Biochemist: The target is the outer membrane lipoprotein carrier protein LolA, from Pseudomonadota.

Target sequence: MKKYFSLIIFFFQIIPADASIKIDVINKLKKTENISFNFIQKINEKTEKGSCTILYPKKIFCEYFDKKGKILVSNGKSLVIKIKNTGAYYFYPLERTPLNLVLDKEFLISKIEQLDASQEDKNIIRFQIIENNQKINIFFDKKTKNLNGWEITDIYQNKNLTTISNILENQILNEKLFLLPKRTD

Starting minibinder sequence: MTAREILERYQREMLAAARAGDAERLEEVMIDGFHFVDDDDGPDADELYSEHFETVEEALRIIA

A model of the two together, with the target as the first chain:
């Protein structure tokens, strides 16, 4: 009596590593209501450091670790940069700034869904978004799926690379943090 | 006054300050106008905001 060896053919669904990581990044973004972090920002050879809190969509508060007392605040419509030591005060429509798209979680998700990830290095993946003649590179950690930073190219071809660390997500926030500072505060 | 009428007053004041070379007055009116259009929740809010910014850009060209 010959025992028939039943060859069970498993169809392994081979998902490329980049496609699986993309799905995980999107799911993590969907669950992120707010994020706090430290940053290092490079514009050409200049380096600035600080901390930010983002409340999606489009609200941000940043403090720069400098002796000038620079802060940056958006309430979702406008962006204010204030330098306390000199009294300099800059007011912009958020839509006219490079941050407008970076702070729009639903925009980022919709674009990432249509893109393939690139490997930036061993531990970092990148998505390149081109919108309204703005080039945005957005970076994610492959292991944690966390936002790792972004690179914005301005109209003068200056690259602003922001790298983030020490991430806290979905904390209880004081929403007054995102009120625009007055020039005379 | 309507939101549009208020904005039109800011626009006139900005352009007048720019033509007079009064940079301090221009800065004051620009910032006050931005706070106004930022706070406005009317049906034309986005249009009024854009118009304010366009006038700011024009005023800065005049005074430059």
């Amino acid at each position: 009596m010959k025992k028939y060896f039943s060859l069970i053919i498993f169809f392994f669904q081979i998902i490329p590593a980049d496609a699986s990581i993309k799905i995980d990044v999107i799911n993590k973004l969907k669950k992120t209501e707010n994020i706090s972090f430290n940053f290092i920002q490079k514009i050409n050879e200049k380096t600035e450091k600080g901390s930010c809190t983002i409340l999606y969509p489009k609200k941000i508060f940043c403090e720069y670790f400098d002796k000038k007392g620079k802060i940056l605040v958006s309430n979702g419509k406008s962006l204010v940069i204030k330098i306390k030591n000199t009294g300099a005060y800059y007011f912009y429509p958020l839509e006219r700034t490079p941050l407008n798209l970076v702070l729009d979680k639903e925009f980022l998700i919709s674009k990432i869904e249509q893109l393939d990830a690139s490997q930036e290095d061993k531990n970092i993946i990148r998505f390149q978004i081109i919108e309204n003649n703005q080039k945005i590179n957005i970076f994610f950690d492959k292991k944690t799926k966390n936002l790792n930073g972004w690179e914005i190219t301005d109209i003068y071809q200056n690259k602003n690379l922001t790298t983030i660390s020490n991430i806290l997500e979905n904390q209880i926030l004081n929403e007054k943090l995102f009120l625009l500072p007055k020039r005379t505060d | 006054m309507t939101a549009r009428e208020i904005l039109e007053r800011y626009q006139r004041e900005m352009l007048a300050a720019a033509r007079a070379g009064d940079a301090e007055r221009l800065e004051e009116v620009m910032i006050d106008g931005f706070h106004f259009v930022d706070d406005d929740d009317g049906p034309d809010a986005d249009e009024l905001y854009s118009e304010h910014f366009e006038t700011v850009e024009e005023a800065l060209r005049i005074i430059a």

Structural biologist: The structures here are computed, and every effect on binding comes from a calculation on the interface rather than a measurement.

Biochemist: The first round changes the binder from E to Q at position 27 and D to P at position 40. What happens?

Structural biologist: The pair is predicted to weaken binding greatly. E27, on the binder's second helix, only grazes the target's R183, while D40, in the following loop, makes a backbone hydrogen bond to the target's K77. The variant has no reliable placement. Proline restricts the backbone and might disrupt that loop, but neither substitution is tested alone.

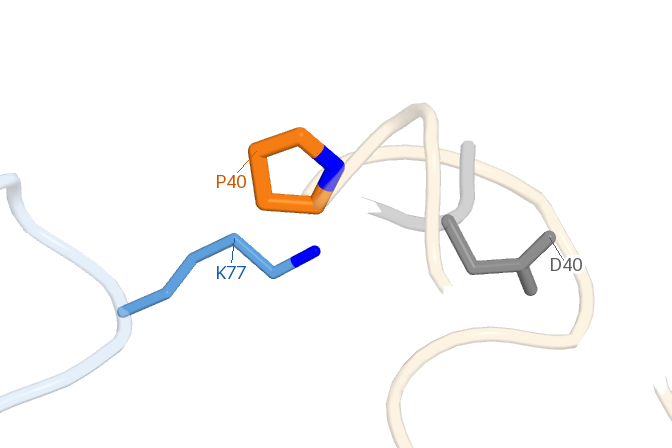
D to P at position 40 near the target's K77, with the variant overlaid on the earlier pose, the old side chain gray, the new one orange and target residues blue. The close-ups each come from a single predicted structure, whose polar contacts are dashed; the text follows the consensus of the predictions, so the two can differ.

Biochemist: What about I to Q at position 31 with Y to S at position 49?

Structural biologist: That comes out far behind in the prediction. In the incumbent, the best design so far, I31 rests against the target's Y89. Y49, on the third helix, hydrogen-bonds to the target's S78 and leans on its P93. Both replacements give up hydrophobic surface, which may be why no convincing complex emerges.

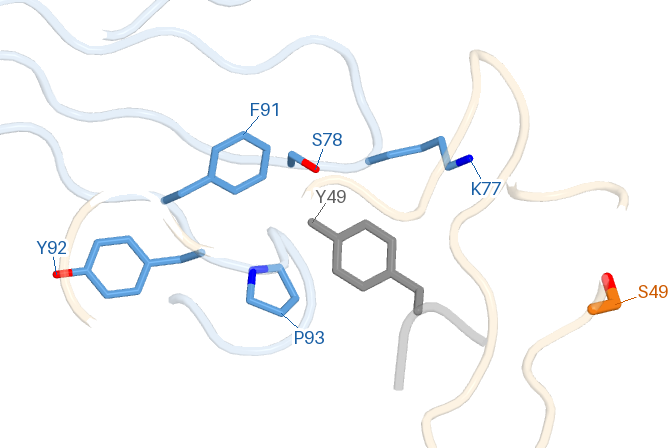
Y to S at position 49, overlaid on the earlier pose, with the target's K77, S78, F91, Y92 and P93.

Biochemist: And I to V at position 31, alone?

Structural biologist: It is predicted to destabilize the complex severely. Valine keeps isoleucine's branching and is just one carbon smaller, yet the binder's position becomes uncertain. I infer that the contact with the target's Y89 needs isoleucine's full reach.

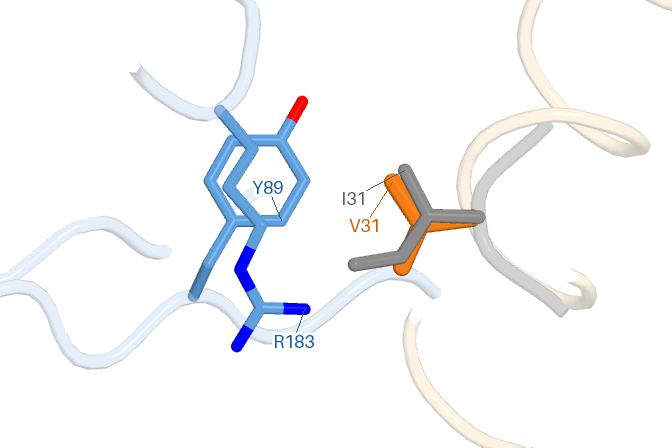
I to V at position 31, beside the target's Y89 and R183.

Biochemist: How does F to L at position 53 fare?

Structural biologist: It is predicted to weaken binding. F53, on the third helix, lies against the target's P93 and R96; leucine touches P93 and E95 instead. The binder's D46 and Y49 gain polar links to the target's K77, but D40 loses its own, and Y49 leaves P93. A flat ring probably covers this patch better.

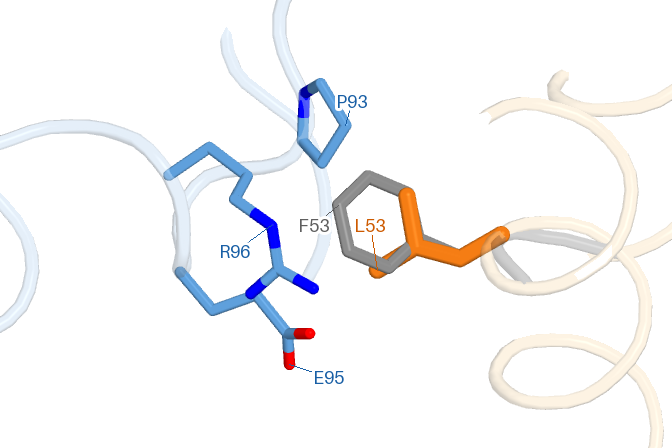
F to L at position 53, with the old binder overlaid on the new pose, near the target's P93, E95 and R96.

Biochemist: Next is D to S at position 38.

Structural biologist: The prediction puts it far behind. D38, on the second helix, hydrogen-bonds to the target's N75 and S78, with a backbone bond to K77 as well. With serine, no dependable binding arrangement appears. A short, neutral hydroxyl presumably cannot bridge the partners that a carboxylate can.

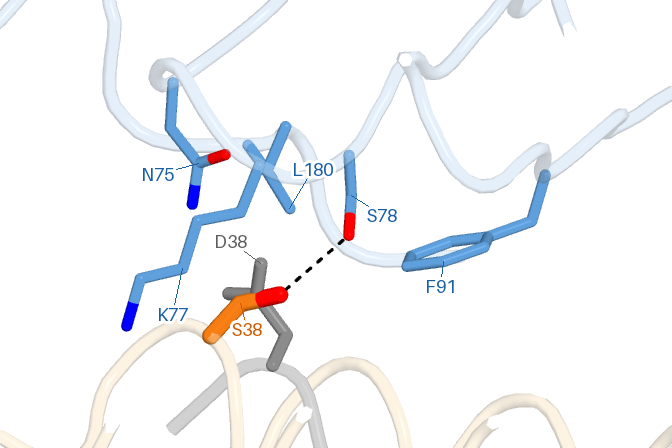
D to S at position 38, with the target's N75, K77, S78, F91 and L180.

Biochemist: What of H to N at position 35 together with D to F at position 38?

Structural biologist: Together they are predicted to weaken binding sharply. The binder's H35 hydrogen-bonds to the target's Y89 and sits against F91 and K182. Asparagine lacks its ring, and phenylalanine's side chain cannot make D38's hydrogen bonds. The modelled placement is unreliable, and either change could be responsible.

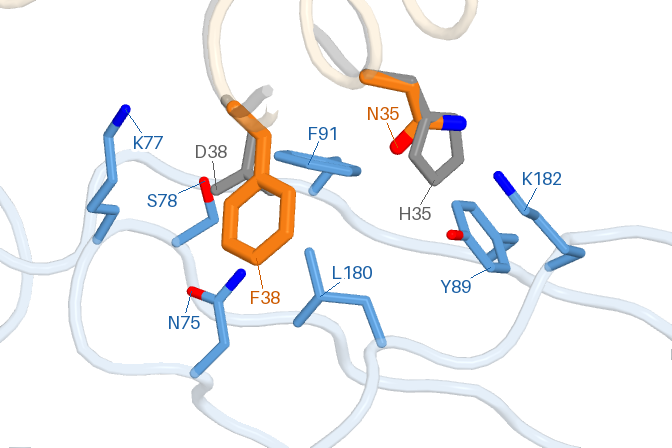
D to F at position 38 and H to N at position 35, overlaid on the earlier pose, with the target's N75, K77, S78, Y89, F91, L180 and K182.

Biochemist: Now V to T at position 29 and F to L at position 34.

Structural biologist: This pair is predicted to strengthen binding and becomes the incumbent. Position 29 has no consistent target contact in either form. F34, on the second helix, touches the target's F91 and P93, whereas leucine keeps only F91. The binder's M30 and I31 now reach F91 too, and H35 trades it for the target's L180. Meanwhile the binder's D40 and F53 lose contact with K77 and R96, respectively. The smaller side chain may let the helix settle differently, though threonine's contribution cannot be separated out.

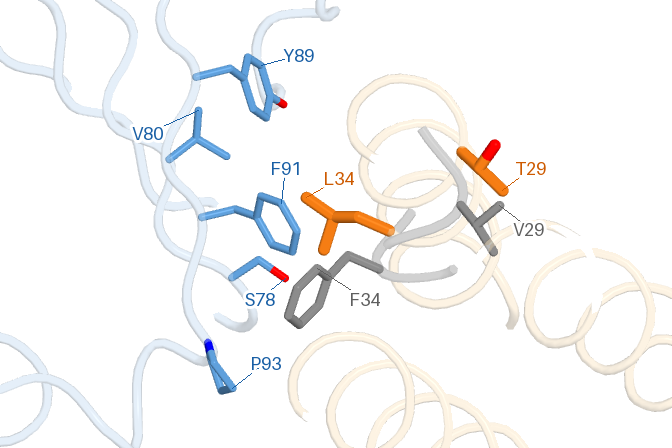
F to L at position 34 and V to T at position 29, with the target's S78, V80, Y89, F91 and P93.

Biochemist: With those carried forward, what does H to F at position 52 do?

Structural biologist: It is predicted to stabilize the complex, so it joins the incumbent. H52, on the third helix, has no lasting contact with the target, but phenylalanine meets the target's F91, while the binder's I31 lets go of it. A nonpolar ring likely suits this aromatic neighbour better than a polar one does.

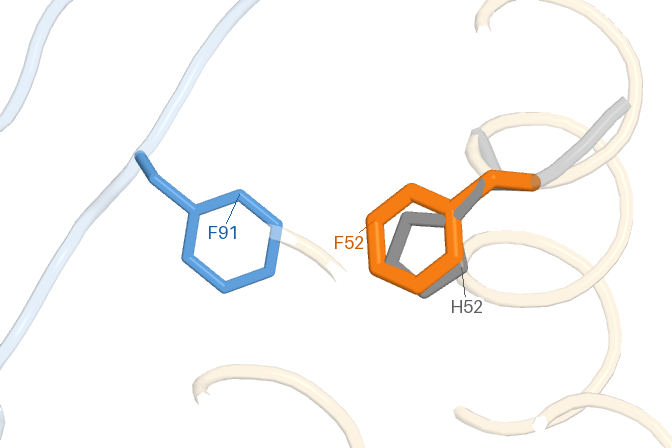
H to F at position 52, beside the target's F91.

Biochemist: How about E to L at position 28 and E to F at position 57?

Structural biologist: That variant comes out behind in the prediction. In the incumbent, E28 on the second helix forms a salt bridge with the target's R183, and E57 on the third forms one with R96. Leucine still lies against R183 and phenylalanine just brushes R96, but both charge pairs are gone. These arginines seem to prefer acidic partners, though I cannot divide the cost between them.

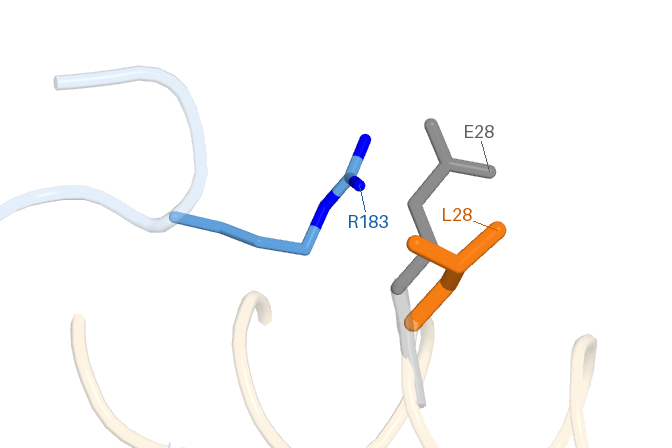
E to L at position 28, beside the target's R183.

Biochemist: Then comes L back to F at position 34, with F to Y at position 53.

Structural biologist: The combination is predicted to destabilize the complex. F34 touches more than leucine does, adding the target's S78, V80 and L180 to F91. Y53 keeps phenylalanine's contacts with the target's F91, Y92 and P93. Despite some gains elsewhere, the binder's H35 loses the target's L180 and P181, and E28 loses its salt bridge. The larger residue at 34 may displace these neighbours, though tyrosine could contribute too.

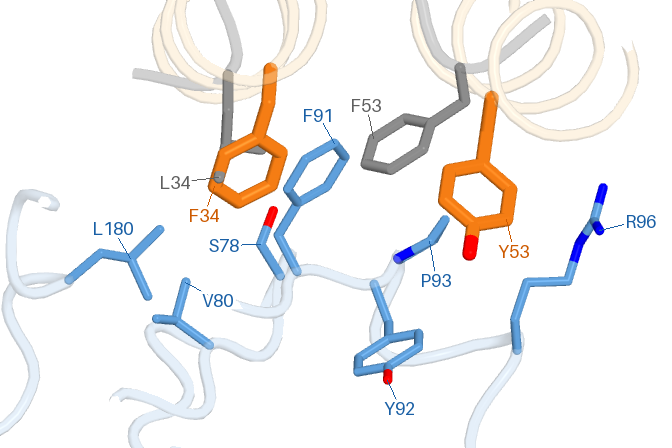
L to F at position 34 and F to Y at position 53, with the target's S78, V80, F91, Y92, P93, R96 and L180.

Biochemist: What follows from D to W at position 38 and V to A at position 56?

Structural biologist: Binding is predicted to weaken drastically. The incumbent's D38 bonds to the target's N75 and S78 and touches L180, while V56, on the third helix, rests on the target's F91. The variant finds no trustworthy position. Tryptophan may crowd a polar site, and alanine may leave a gap beside F91.

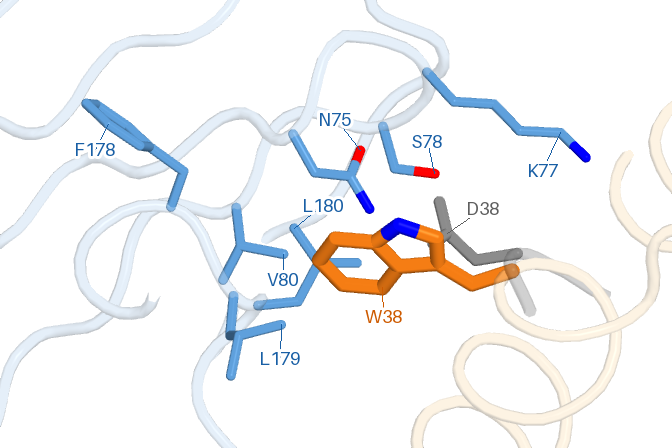
D to W at position 38, overlaid on the earlier pose, with the target's N75, K77, S78, V80, F178, L179 and L180.

Biochemist: And I to L at position 31?

Structural biologist: It falls far behind in the prediction. Leucine keeps isoleucine's contacts with the target's Y89 and R183 and adds F91. However, the binder's H35 loses its hydrogen bond to Y89 and its contact with L180, and the salt bridge to R183 passes from the binder's E28 to E27. Given the valine result too, both length and branching appear to matter here.

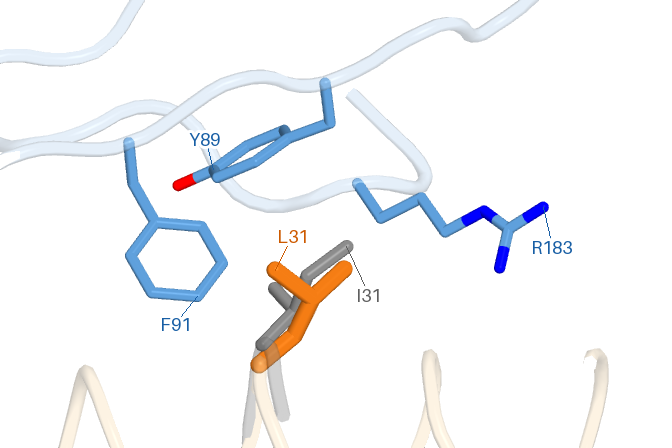
I to L at position 31, with the target's Y89, F91 and R183.

Biochemist: What about Y to G at position 49 plus F to E at position 53?

Structural biologist: They are predicted to destabilize the complex heavily. The incumbent's Y49 hydrogen-bonds to the target's S78 and K77 backbone and lies against K77 and P93; F53 covers F91, Y92 and P93. Glycine removes a side chain and tends to loosen helices, while glutamate brings charge to a largely nonpolar patch. Either might explain the lack of a credible complex.

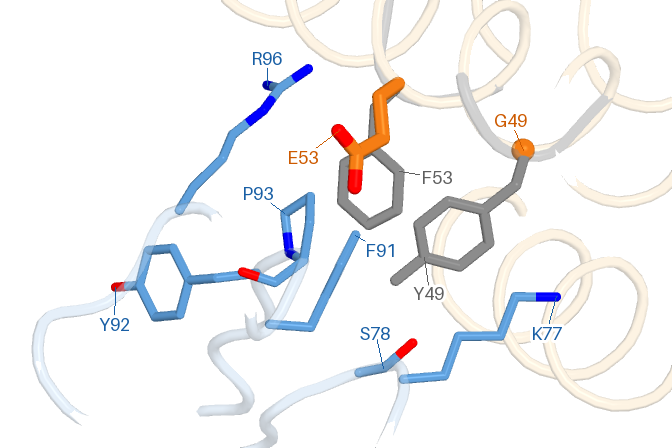
F to E at position 53 and Y to G at position 49, overlaid on the earlier pose, with the target's K77, S78, F91, Y92, P93 and R96.

Biochemist: This round has E to Y at position 27 and H to I at position 35.

Structural biologist: The prediction leaves it well behind, by a large margin. E27 only skims the target's G87 and Y89, and tyrosine gains a hydrogen bond to the Y89 backbone. But H35 bonds to the target's Y89 and P181 backbone and touches L180 and K182, whereas isoleucine merely grazes F91. Losing histidine's network is the likelier cause, although it isn't isolated.

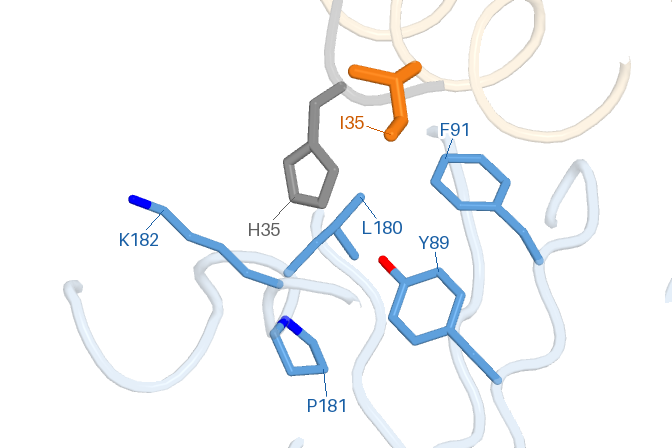
H to I at position 35, with the target's Y89, F91, L180, P181 and K182.

Biochemist: How does F to L at position 53 do in the present incumbent?

Structural biologist: Here it is predicted to weaken binding greatly. Leucine keeps the target's P93 but gives up F91 and Y92. The binder's D38 and D40 gain backbone bonds to the target's K77, while Y49 loses its bond to K77 and E28 its salt bridge. Again, the ring's breadth seems important.

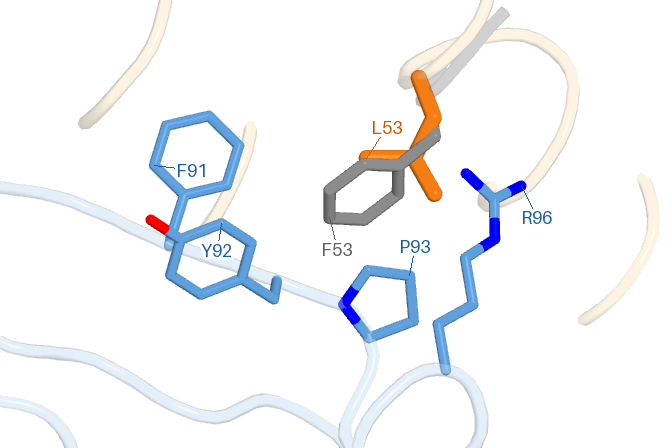
F to L at position 53, with the target's F91, Y92, P93 and R96.

Biochemist: And H to D at position 35 with F to W at position 53?

Structural biologist: A large destabilization of the complex is predicted. The variant cannot be placed with any assurance, so its contacts are unknown. Aspartate may be too short to span the target's Y89 and P181 as histidine does, and tryptophan may be too bulky for phenylalanine's seat by the target's P93.

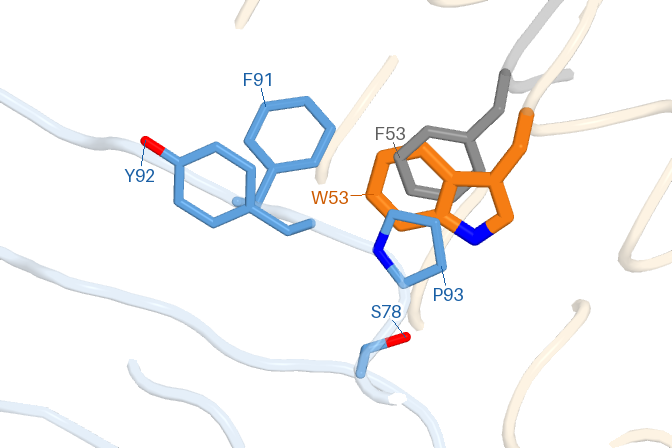
F to W at position 53, with the target's S78, F91, Y92 and P93.

Biochemist: What does D to S at position 38 do in this background?

Structural biologist: It comes out behind in the prediction, less dramatically than before. Serine keeps the hydrogen bond to the target's S78 but loses N75 and L180. The binder's L34 picks up L180, and E27 takes over E28's salt bridge. Serine apparently does only part of aspartate's job.

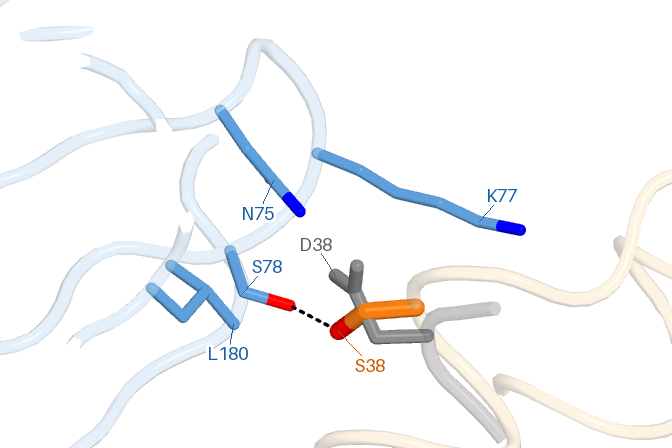
D to S at position 38, with the target's N75, K77, S78 and L180.

Biochemist: What about E to D at position 27 and F to Y at position 53?

Structural biologist: They are predicted to weaken binding. D27 loses glutamate's faint contact with the target. Y53 retains the ring contacts and adds hydrogen bonds to the target's S78 and Y92 backbone. Alongside other gains, though, the binder's D38 loses S78, V37 loses its backbone bond to the target's K77, and E28 loses its salt bridge. The new hydroxyl may compete with D38, but tyrosine is never tested alone.

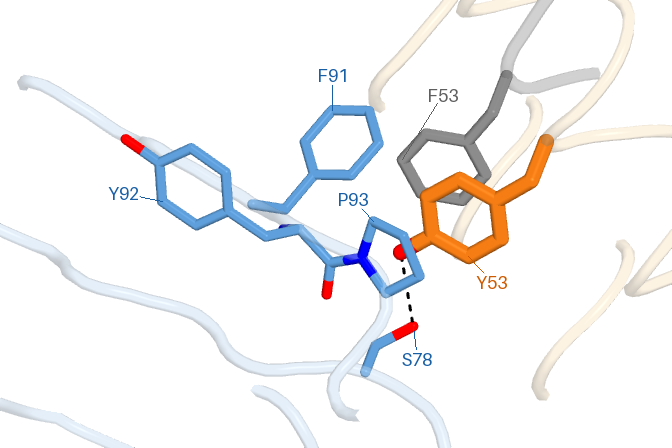
F to Y at position 53, with the target's S78, F91, Y92 and P93.

Biochemist: Which design is best overall?

Structural biologist: The one carrying V to T at position 29, F to L at position 34 and H to F at position 52. It comes out far ahead of the start in the prediction, with a confidently modelled interface.

Final sequence: MTAREILERYQREMLAAARAGDAERLEETMIDGLHFVDDDDGPDADELYSEFFETVEEALRIIA

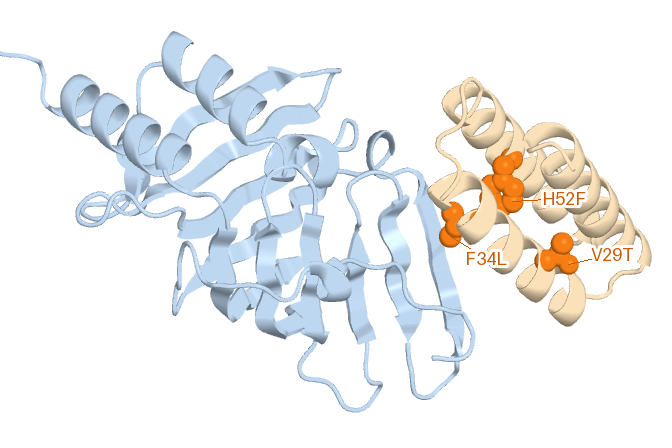
The whole final complex, with the target pale blue, the binder pale orange and side chains that differ from the start as orange spheres.

Biochemist: So what does this target want from a binder?

Structural biologist: The predictions favor a nonpolar cluster around the target's F91, supplied by the binder's M30, L34, F52, F53 and V56, with F53 extending over Y92 and P93. They favor isoleucine specifically at binder position 31, against the target's Y89.

Around that cluster, they favor well-placed polar groups: the binder's H35 bridging the target's Y89 and P181, D38 bridging N75 and S78, and Y49 reaching K77 and S78. The binder's E28 and E57 supply acidic partners for the target's R183 and R96. Several of these preferences rest on paired substitutions and are less certain.

The predictions argue against valine or leucine at binder position 31, leucine at 53 and serine at 38. More broadly, they disfavor trading the existing polar network for new contacts, since touching more of the target repeatedly fails to make up for that loss.